# Side-chain replacements in a nanobody against a DUF1499 protein

The target was a DUF1499 domain-containing protein from Hyphomonadaceae.

Target sequence: MLNMSLKTVALCCASSLLLMACATTPAPAGDWLSFATLEPGLPTNRALACDPDICLAADASRPTATYDVSAKAVAAALLKLEPSADFRTEANGDIRARYVDTTAILRFRDDVDVLIRPVTDTSAKVAIYSRSRVGLSDLGKNGARIEALEKDLVTEFAG

Starting nanobody, numbered sequentially along the chain: EVQLVESGGGLVQPGRSLTLSCAASGFTFSSSLMGWYRQAPGKQRELVAAIWLTIARYADSVKGRFTISRDNAKNSIYLQMNSLRPEDTALYYCAKQRDRGNWVRLTGPYDYWGQGTQVTVSS

Predicted structure:
């Protein structure tokens, strides 16, 4: 079936080109995600960790993680883990981050938005929204990404 | 109106230390993303260190040896370079990102550059 082989070769080449582009792709330009108005919908290709005092419009999400370090320390750890991330401060003291993550297997791009809220001078909570740019199902990838990021942050604070 | 003026370069022996300074003017300094880049002959310009607020990022090749700092009262950033090696030989530039509202990206691009200060590490 030469036609099937040609389609397979073309898909692989397109996937390889996307992988090379994704490895250097910065976060998208444009408006920053509003956690307050976010309505993520069904979690088929996305995941949200957020609290009701941050995500006022979302009906369901897992809770934020809380850390016994300052918001700036969380931002520094996140920068170490994701060197190409964009960062922004908000007037209320929140620190925002956004970046693109590439899946290891198919090299698809997922958008990650982070909100770091100071709770005290030495503690912070972290909301995370991760979603795929393409596809109907992420096979749990975005939820796993949130869990992995939370664990990696704990590791950075320990070391 | 943005001005970035580097100083502190020179010839030093391997293992020695050097401090680079960058005096800045023409913008709001305390909230700006600033950094140090270097370019060796025949190589592309590479990020050495960047600082935003109190958050610093370093190239892997200089971690543990170099420290970036800022002094908002003097509108200056510094690069403390310890344990210098011959491969640190380069022209070192102070750099600043264009204002993009209130957000930054520490890996670049940087839009404003000084003229550079030469660091040469040789026995």
């Amino acid at each position: 079936m030469l036609n099937m082989s040609l389609k397979t070769v073309a898909l692989c080449c397109a996937s390889s080109l996307l992988l090379m582009a994704c490895a250097t792709t910065p976060a998208p330009a444009g408006d920053w995600l509003s956690f307050a108005t976010l309505e993520p919908g069904l979690p088929t290709n996305r995941a949200l960790a957020c609290d009701p005092d941050i995500c006022l419009a979302a009906d369901a999400s897992r809770p934020t993680a809380t850390y016994d370090v300052s918001a700036k320390a969380v931002a520094a750890a996140l920068l170490k883990l994701e060197p190409s991330a964009d960062f922004r401060t908000e007037a209320n003291g929140d620190i925002r981050a956004r970046y693109v993550d590439t899946t290891a297997i198919l090299r698809f791009r997922d958008d990650v938005d982070v909100l770091i809220r100071p709770v005290t001078d030495t503690s912070a909570k972290v909301a995370i929204y991760s979603r795929s740019r393409v596809g109907l199902s992420d096979l749990g990838k975005n939820g796993a990404r949130i869990e992995a990021l939370e664990k990696d942050l704990v590791t950075e604070f320990a070391g | 109106e943005v001005q970035l003026v580097e100083s502190g370069g020179g010839l030093v022996q391997p293992g020695r230390s050097l401090t680079l300074s960058c005096a800045a003017s023409g913008f709001t300094f305390s909230s700006s993303l600033m950094g140090w880049y270097r370019q060796a002959p025949g190589k592309q310009r590479e990020l050495v260190a960047a600082i935003w607020l109190t958050i610093a990022r370093y190239a892997d090749s200089v971690k543990g040896r170099f420290t970036i700092s800022r002094d908002n009262a003097k509108n200056s950033i510094y690069l403390q370079m310890n344990s210098l090696r011959p491969e640190d030989t380069a022209l070192y530039y102070c750099a600043k990102q264009r204002d993009r509202g209130n957000w930054v990206r520490l890996t670049g691009p940087y839009d404003y550059w000084g003229q550079g200060t030469q660091v040469t590490v040789s026995s």

Every structure and outcome here was computed, and none was measured in the lab.

## 1. Val104→Leu

The starting design, the first reference, was modified through Val104→Leu in CDR3, and its predicted affinity fell sharply. Val104 had rested against target Phe87, and their backbones had shared a hydrogen bond. The variant could not be placed reliably on the target. Leucine branches farther from the backbone than valine does, which may have suited this close, strand-like pairing poorly.

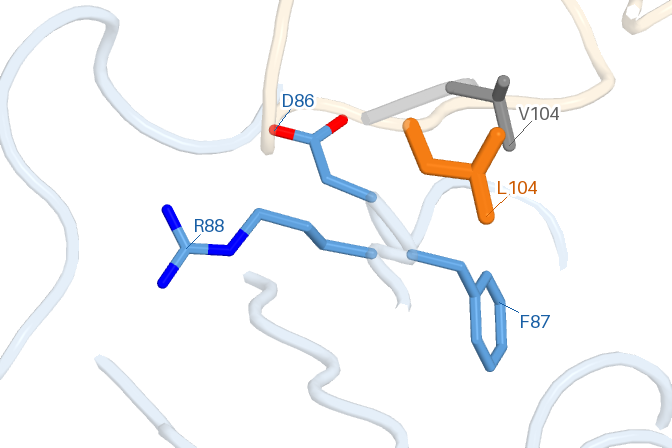
Val104→Leu overlaid on the reference pose, with the old side chain gray, the new one orange, and target Asp86, Phe87 and Arg88 blue. Each close-up shows one of several predicted models, with close polar atoms joined by dashes; the text counts only contacts that most of the models share.

## 2. Leu106→Ser

For the Leu106→Ser variant, binding was expected to be far weaker than the reference's. Leu106, in CDR3, had leaned on Leu79 in a target helix, and with serine no dependable complex emerged. A small, polar side chain probably could not cover that hydrophobic surface.

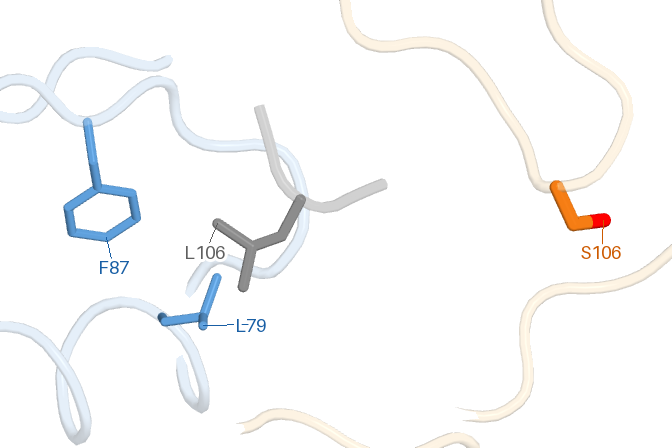
Leu106→Ser overlaid on the reference pose, beside target Leu79 and Phe87.

## 3. Ile55→Ala

Predicted binding under Ile55→Ala was severely impaired. This CDR2 isoleucine had touched the target's helical Ala76, while the variant's position on the target was uncertain. Alanine offers only a methyl group, so it likely lacked the nonpolar bulk to reach the helix.

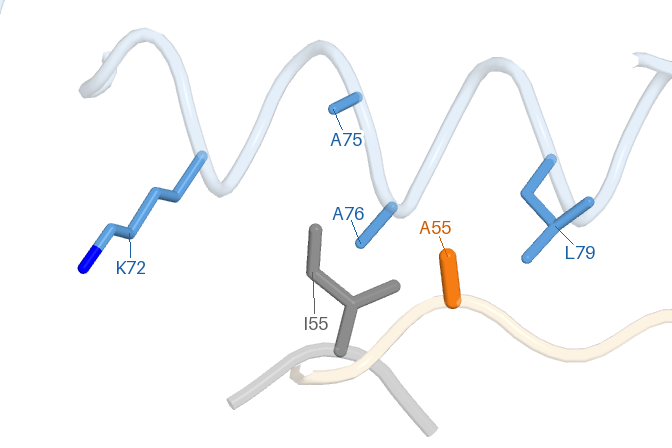
Ile55→Ala with target Lys72, Ala75, Ala76 and Leu79.

## 4. Asn102→Gly

Following Asn102→Gly in CDR3, the nanobody was predicted to bind much more strongly, and this variant became the reference. Asparagine had lain against target Arg88 and hydrogen-bonded to the backbone of target Thr89, whereas glycine only grazed Phe87 and Arg88.

The gains appeared elsewhere: binder Trp52 met target Ile95, binder Leu53 met target Thr89, and binder Arg105 formed a hydrogen bond to the backbone of target Ser84. Glycine's small size and backbone freedom may have let the loops settle closer, outweighing the hydrogen bond given up.

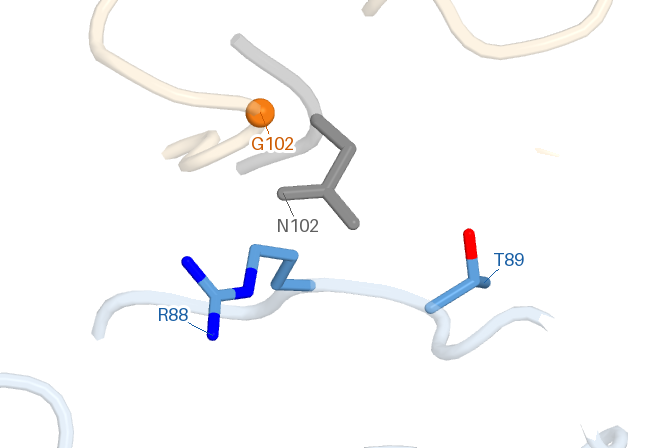
Asn102→Gly with target Arg88 and Thr89.

## 5. Val104→Ala

Once Val104→Ala was introduced, the modelled interaction weakened greatly, leaving no trustworthy bound arrangement. Alanine retains the backbone groups with which valine had bonded to target Phe87, so the side chain evidently mattered too. It plausibly supplied both contact with the ring and a preference for an extended backbone.

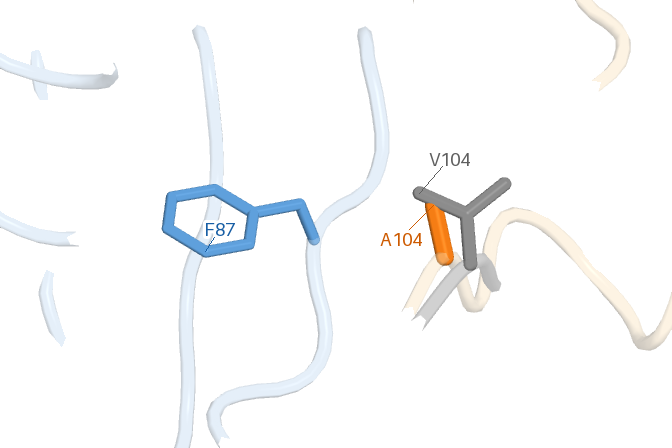
Val104→Ala overlaid on the reference pose, beside target Phe87.

## 6. Trp103→Arg

CDR3 was altered through Trp103→Arg, and computed affinity dropped steeply. Tryptophan had nestled among target Trp32, Asp86 and Arg98, but the variant found no clear way to sit on the target. Although arginine might have paired with Asp86, its positive charge may have been unwelcome near target Arg88 and Arg98.

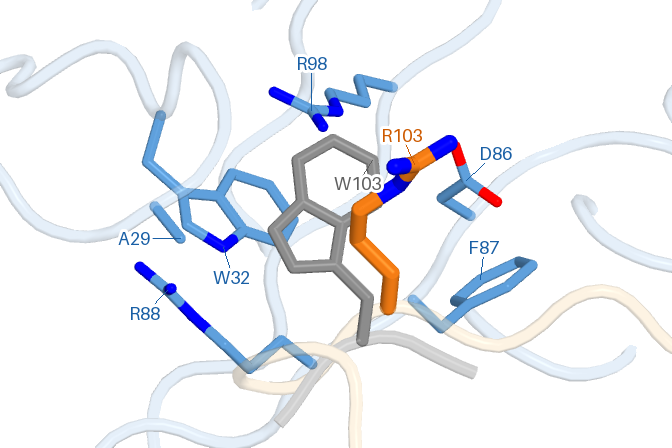
Trp103→Arg overlaid on the reference pose, among target Trp32, Asp86, Arg88 and Arg98.

## 7. Gly102→Trp

The Gly102→Trp variant was expected to bind far more weakly than the reference. Glycine had just brushed target Phe87 and Arg88, and the complex with tryptophan was too uncertain to interpret. Sparse contact need not mean an empty pocket, and here a bulky ring probably crowded the target strand.

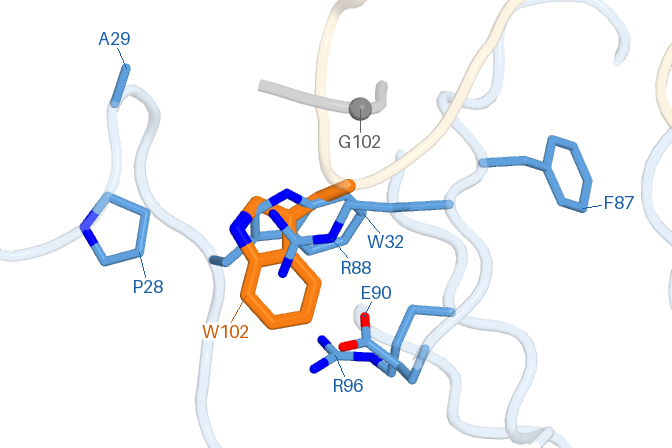
Gly102→Trp overlaid on the reference pose, near target Trp32, Phe87, Arg88 and Arg96.

## 8. Leu106→Phe

Under Leu106→Phe, predicted binding was greatly improved. Phenylalanine kept leucine's contact with target Leu79 and also reached target Phe87, while binder Trp103 gained contact with target Ala97. The aromatic ring seemed to join the hydrophobic surfaces of the target's helix and strand. This variant, carrying both Gly102 and Phe106, became the reference.

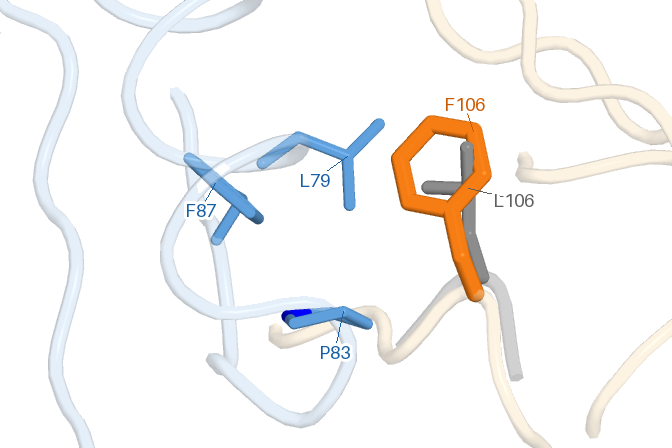
Leu106→Phe with target Leu79, Pro83 and Phe87.

## 9. Gly102→Tyr

After Gly102→Tyr, the nanobody was predicted to bind much more weakly. Where glycine had skimmed target Phe87 and Arg88, tyrosine yielded no credible complex. As with tryptophan, the likely difficulty was fitting a ring where the loop ran close to the target.

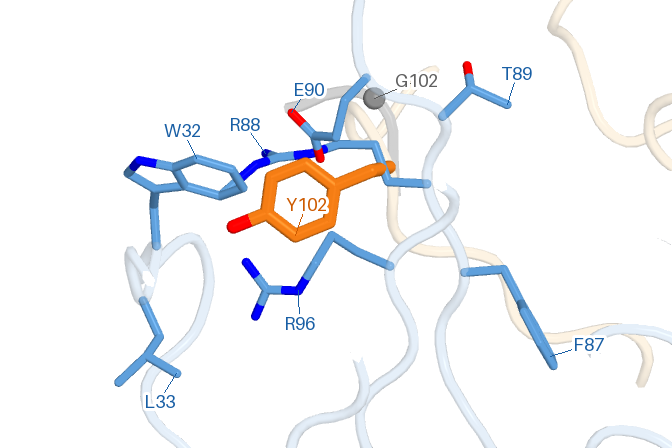
Gly102→Tyr overlaid on the reference pose, near target Trp32, Phe87, Arg88 and Thr89.

## 10. Thr107→Ser

With Thr107→Ser in place, the modelled interaction persisted at about the same strength, and the reference kept threonine. This CDR3 residue had rested on Pro83 in a target loop, whereas serine made only glancing contact with Pro83 and Ser84. Threonine's extra methyl group apparently contributed little.

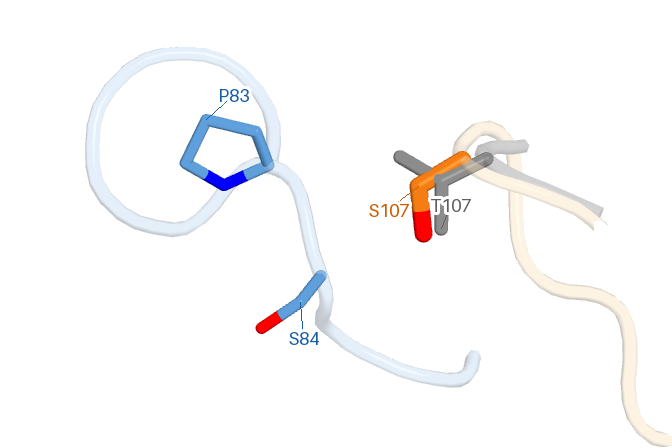
Thr107→Ser with target Pro83 and Ser84.

## 11. Arg57→Asn

CDR2 was modified through Arg57→Asn, and predicted affinity held roughly steady. Both side chains touched target Leu79, suggesting that neither arginine's length nor its charge was essential there. The replacement was not carried forward.

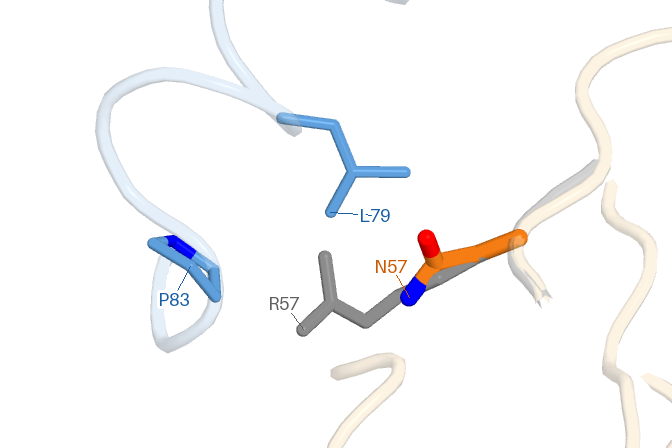
Arg57→Asn with target Leu79 and Pro83.

## 12. Gly102→Asp

For Gly102→Asp, the expectation was much weaker binding than the reference's. Aspartate replaced glycine's faint contacts with a salt bridge to target Arg88, and binder Trp103 and Thr107 picked up target Trp32 and Ser84, respectively. In CDR2, however, Trp52 lost target Ile95, and Leu53 lost target Lys72 and Thr89.

These losses undid much of what had accompanied the arrival of glycine. A side chain at position 102 may therefore have shifted the binder enough to loosen CDR2, a cost that even a salt bridge did not repay.

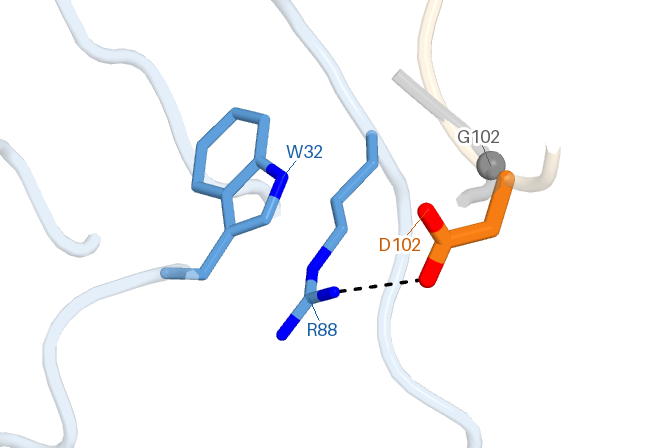
Gly102→Asp with target Trp32 and Arg88.

## 13. Val104→Asn

Once Val104→Asn was made, the computed interaction weakened drastically. Valine's pairing with target Phe87 gave way to an unresolved binding mode. Asparagine is close to valine in size, but it is polar and less inclined to form strands, and either property could have been responsible.

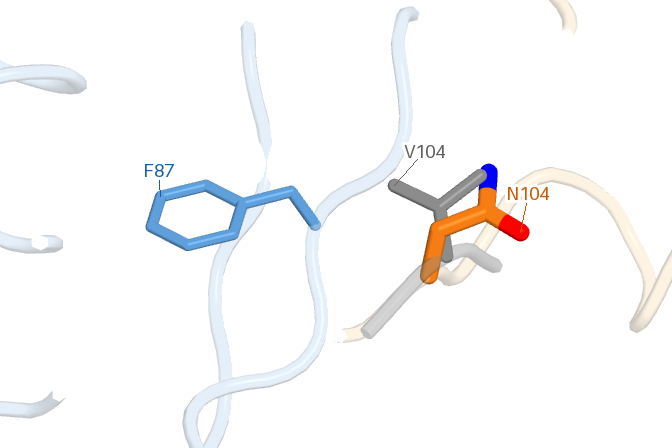
Val104→Asn overlaid on the reference pose, beside target Phe87.

## 14. Trp103→Gln

Following Trp103→Gln, the nanobody was predicted to bind about as strongly as before, and tryptophan stayed in the reference. Its ring had spread across target Asp86, Phe87, Arg88, Arg96, Ala97 and Arg98. Glutamine instead hydrogen-bonded to target Trp32 and Arg98 and lay against Trp32 and Asp86. Meanwhile, binder Gly101 lost its backbone hydrogen bond to target Arg88, and binder Arg105 lost its hold on target Ser84.

The new polar bonds may have offset those losses. Taken with the arginine variant, this suggested that the site accepted quite different neutral side chains more readily than a positive one.

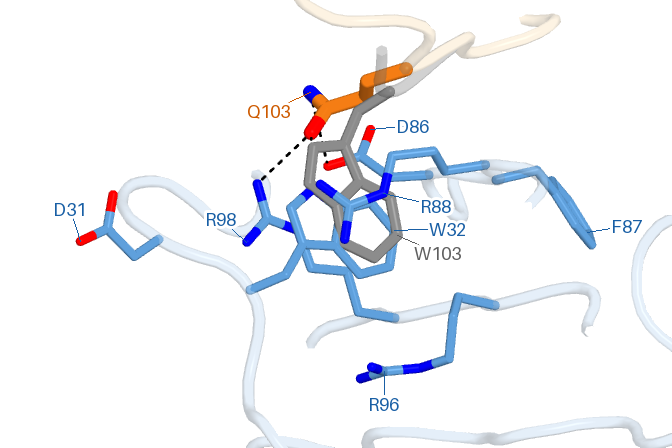
Trp103→Gln with target Trp32, Asp86, Arg88 and Arg98.

## 15. Gly101→Glu

Predicted binding under Gly101→Glu was essentially preserved, and the replacement was not retained. This CDR3 position bonded to target Arg88 through its backbone, which glutamate could do as well as glycine. Binder Arg100 gained a salt bridge with target Asp86, though the contacts did not explain why this brought no net benefit.

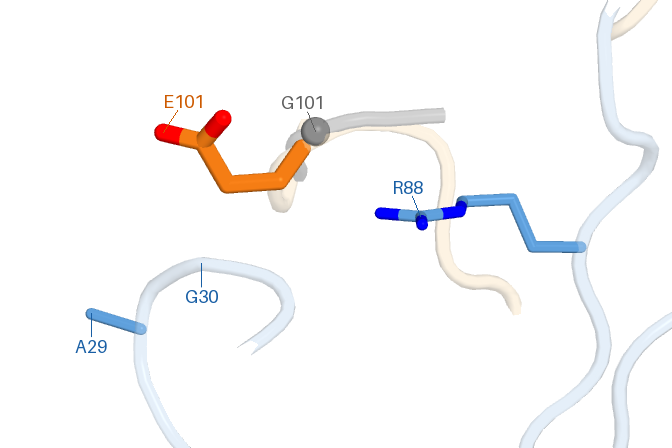
Gly101→Glu with target Ala29, Gly30 and Arg88.

## 16. Phe106→Val

The binder was changed through Phe106→Val, and its computed affinity fell. Valine still touched target Leu79 but no longer reached Phe87. Binder Leu53 also lost target Lys72, although binder Trp103 gained target Trp32. The result supported the idea that phenylalanine's advantage lay in spanning helix and strand.

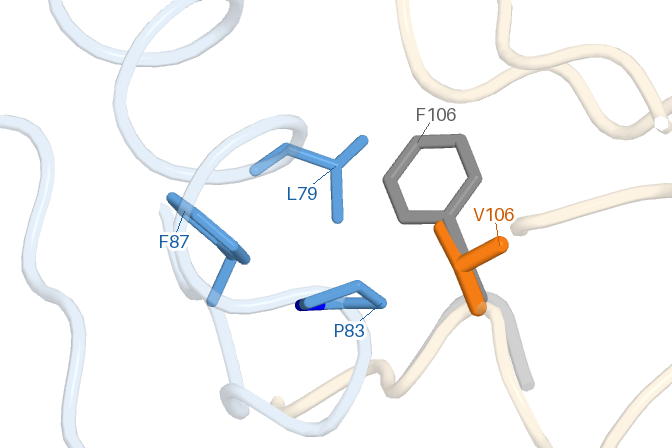
Phe106→Val with target Leu79, Pro83 and Phe87.

## 17. Ile55→Glu

For the Ile55→Glu variant, binding was expected to fall far below the reference's. Isoleucine had sat against target Lys72 and Ala76, and with glutamate no convincing placement was found, despite the nearby lysine's opposite charge. Together with the alanine variant, this pointed to a need for hydrophobic bulk against the helix.

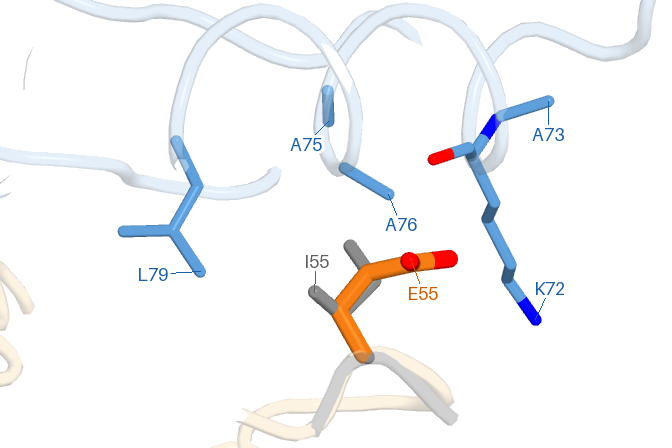
Ile55→Glu overlaid on the reference pose, near target Lys72, Ala76 and Leu79.

## 18. Val104→Ile

Under Val104→Ile, modelled binding was about unchanged, and the reference kept valine. Isoleucine maintained both the backbone hydrogen bond and the packing with target Phe87. Unlike leucine, alanine and asparagine, it shares valine's branching at the beta carbon, which favors extended backbones and probably explained its acceptance.

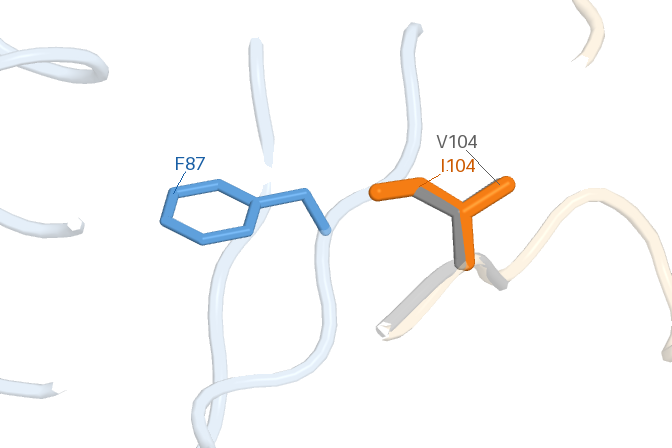
Val104→Ile with target Phe87.

## The final design and what the target favored

The best design carried Asn102→Gly and Leu106→Phe. It was predicted to bind far more strongly than the start, with a confidently modelled interface.

Final sequence: EVQLVESGGGLVQPGRSLTLSCAASGFTFSSSLMGWYRQAPGKQRELVAAIWLTIARYADSVKGRFTISRDNAKNSIYLQMNSLRPEDTALYYCAKQRDRGGWVRFTGPYDYWGQGTQVTVSS

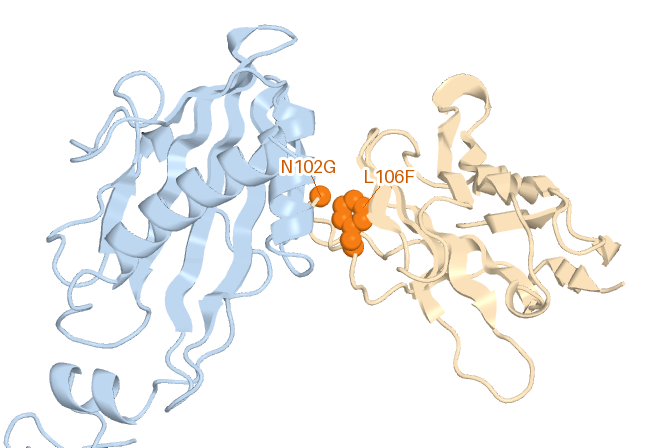
The final complex, with the target pale blue, the binder pale orange, and the replacements Asn102→Gly and Leu106→Phe as orange spheres.

The predictions favored an interface built around target Phe87, its strand and the neighboring helix. In the binder's CDR3, they called for glycine at 102, a beta-branched hydrophobic residue at 104 to pair with Phe87, and phenylalanine at 106 to span target Leu79 and Phe87. Position 103 took tryptophan or glutamine. In CDR2, they favored a substantial nonpolar side chain, isoleucine, at 55 against target Lys72 and Ala76.

Binder Trp52 and Leu53 added packing, and binder Arg105 formed a salt bridge with target Asp86, but these residues were never varied. Binder positions 57, 101 and 107 each tolerated the one replacement tried.

The predictions argued against adding a side chain at 102, even one offering a salt bridge, and against arginine at 103, loss of beta branching at 104, and small or polar residues at 55 and 106.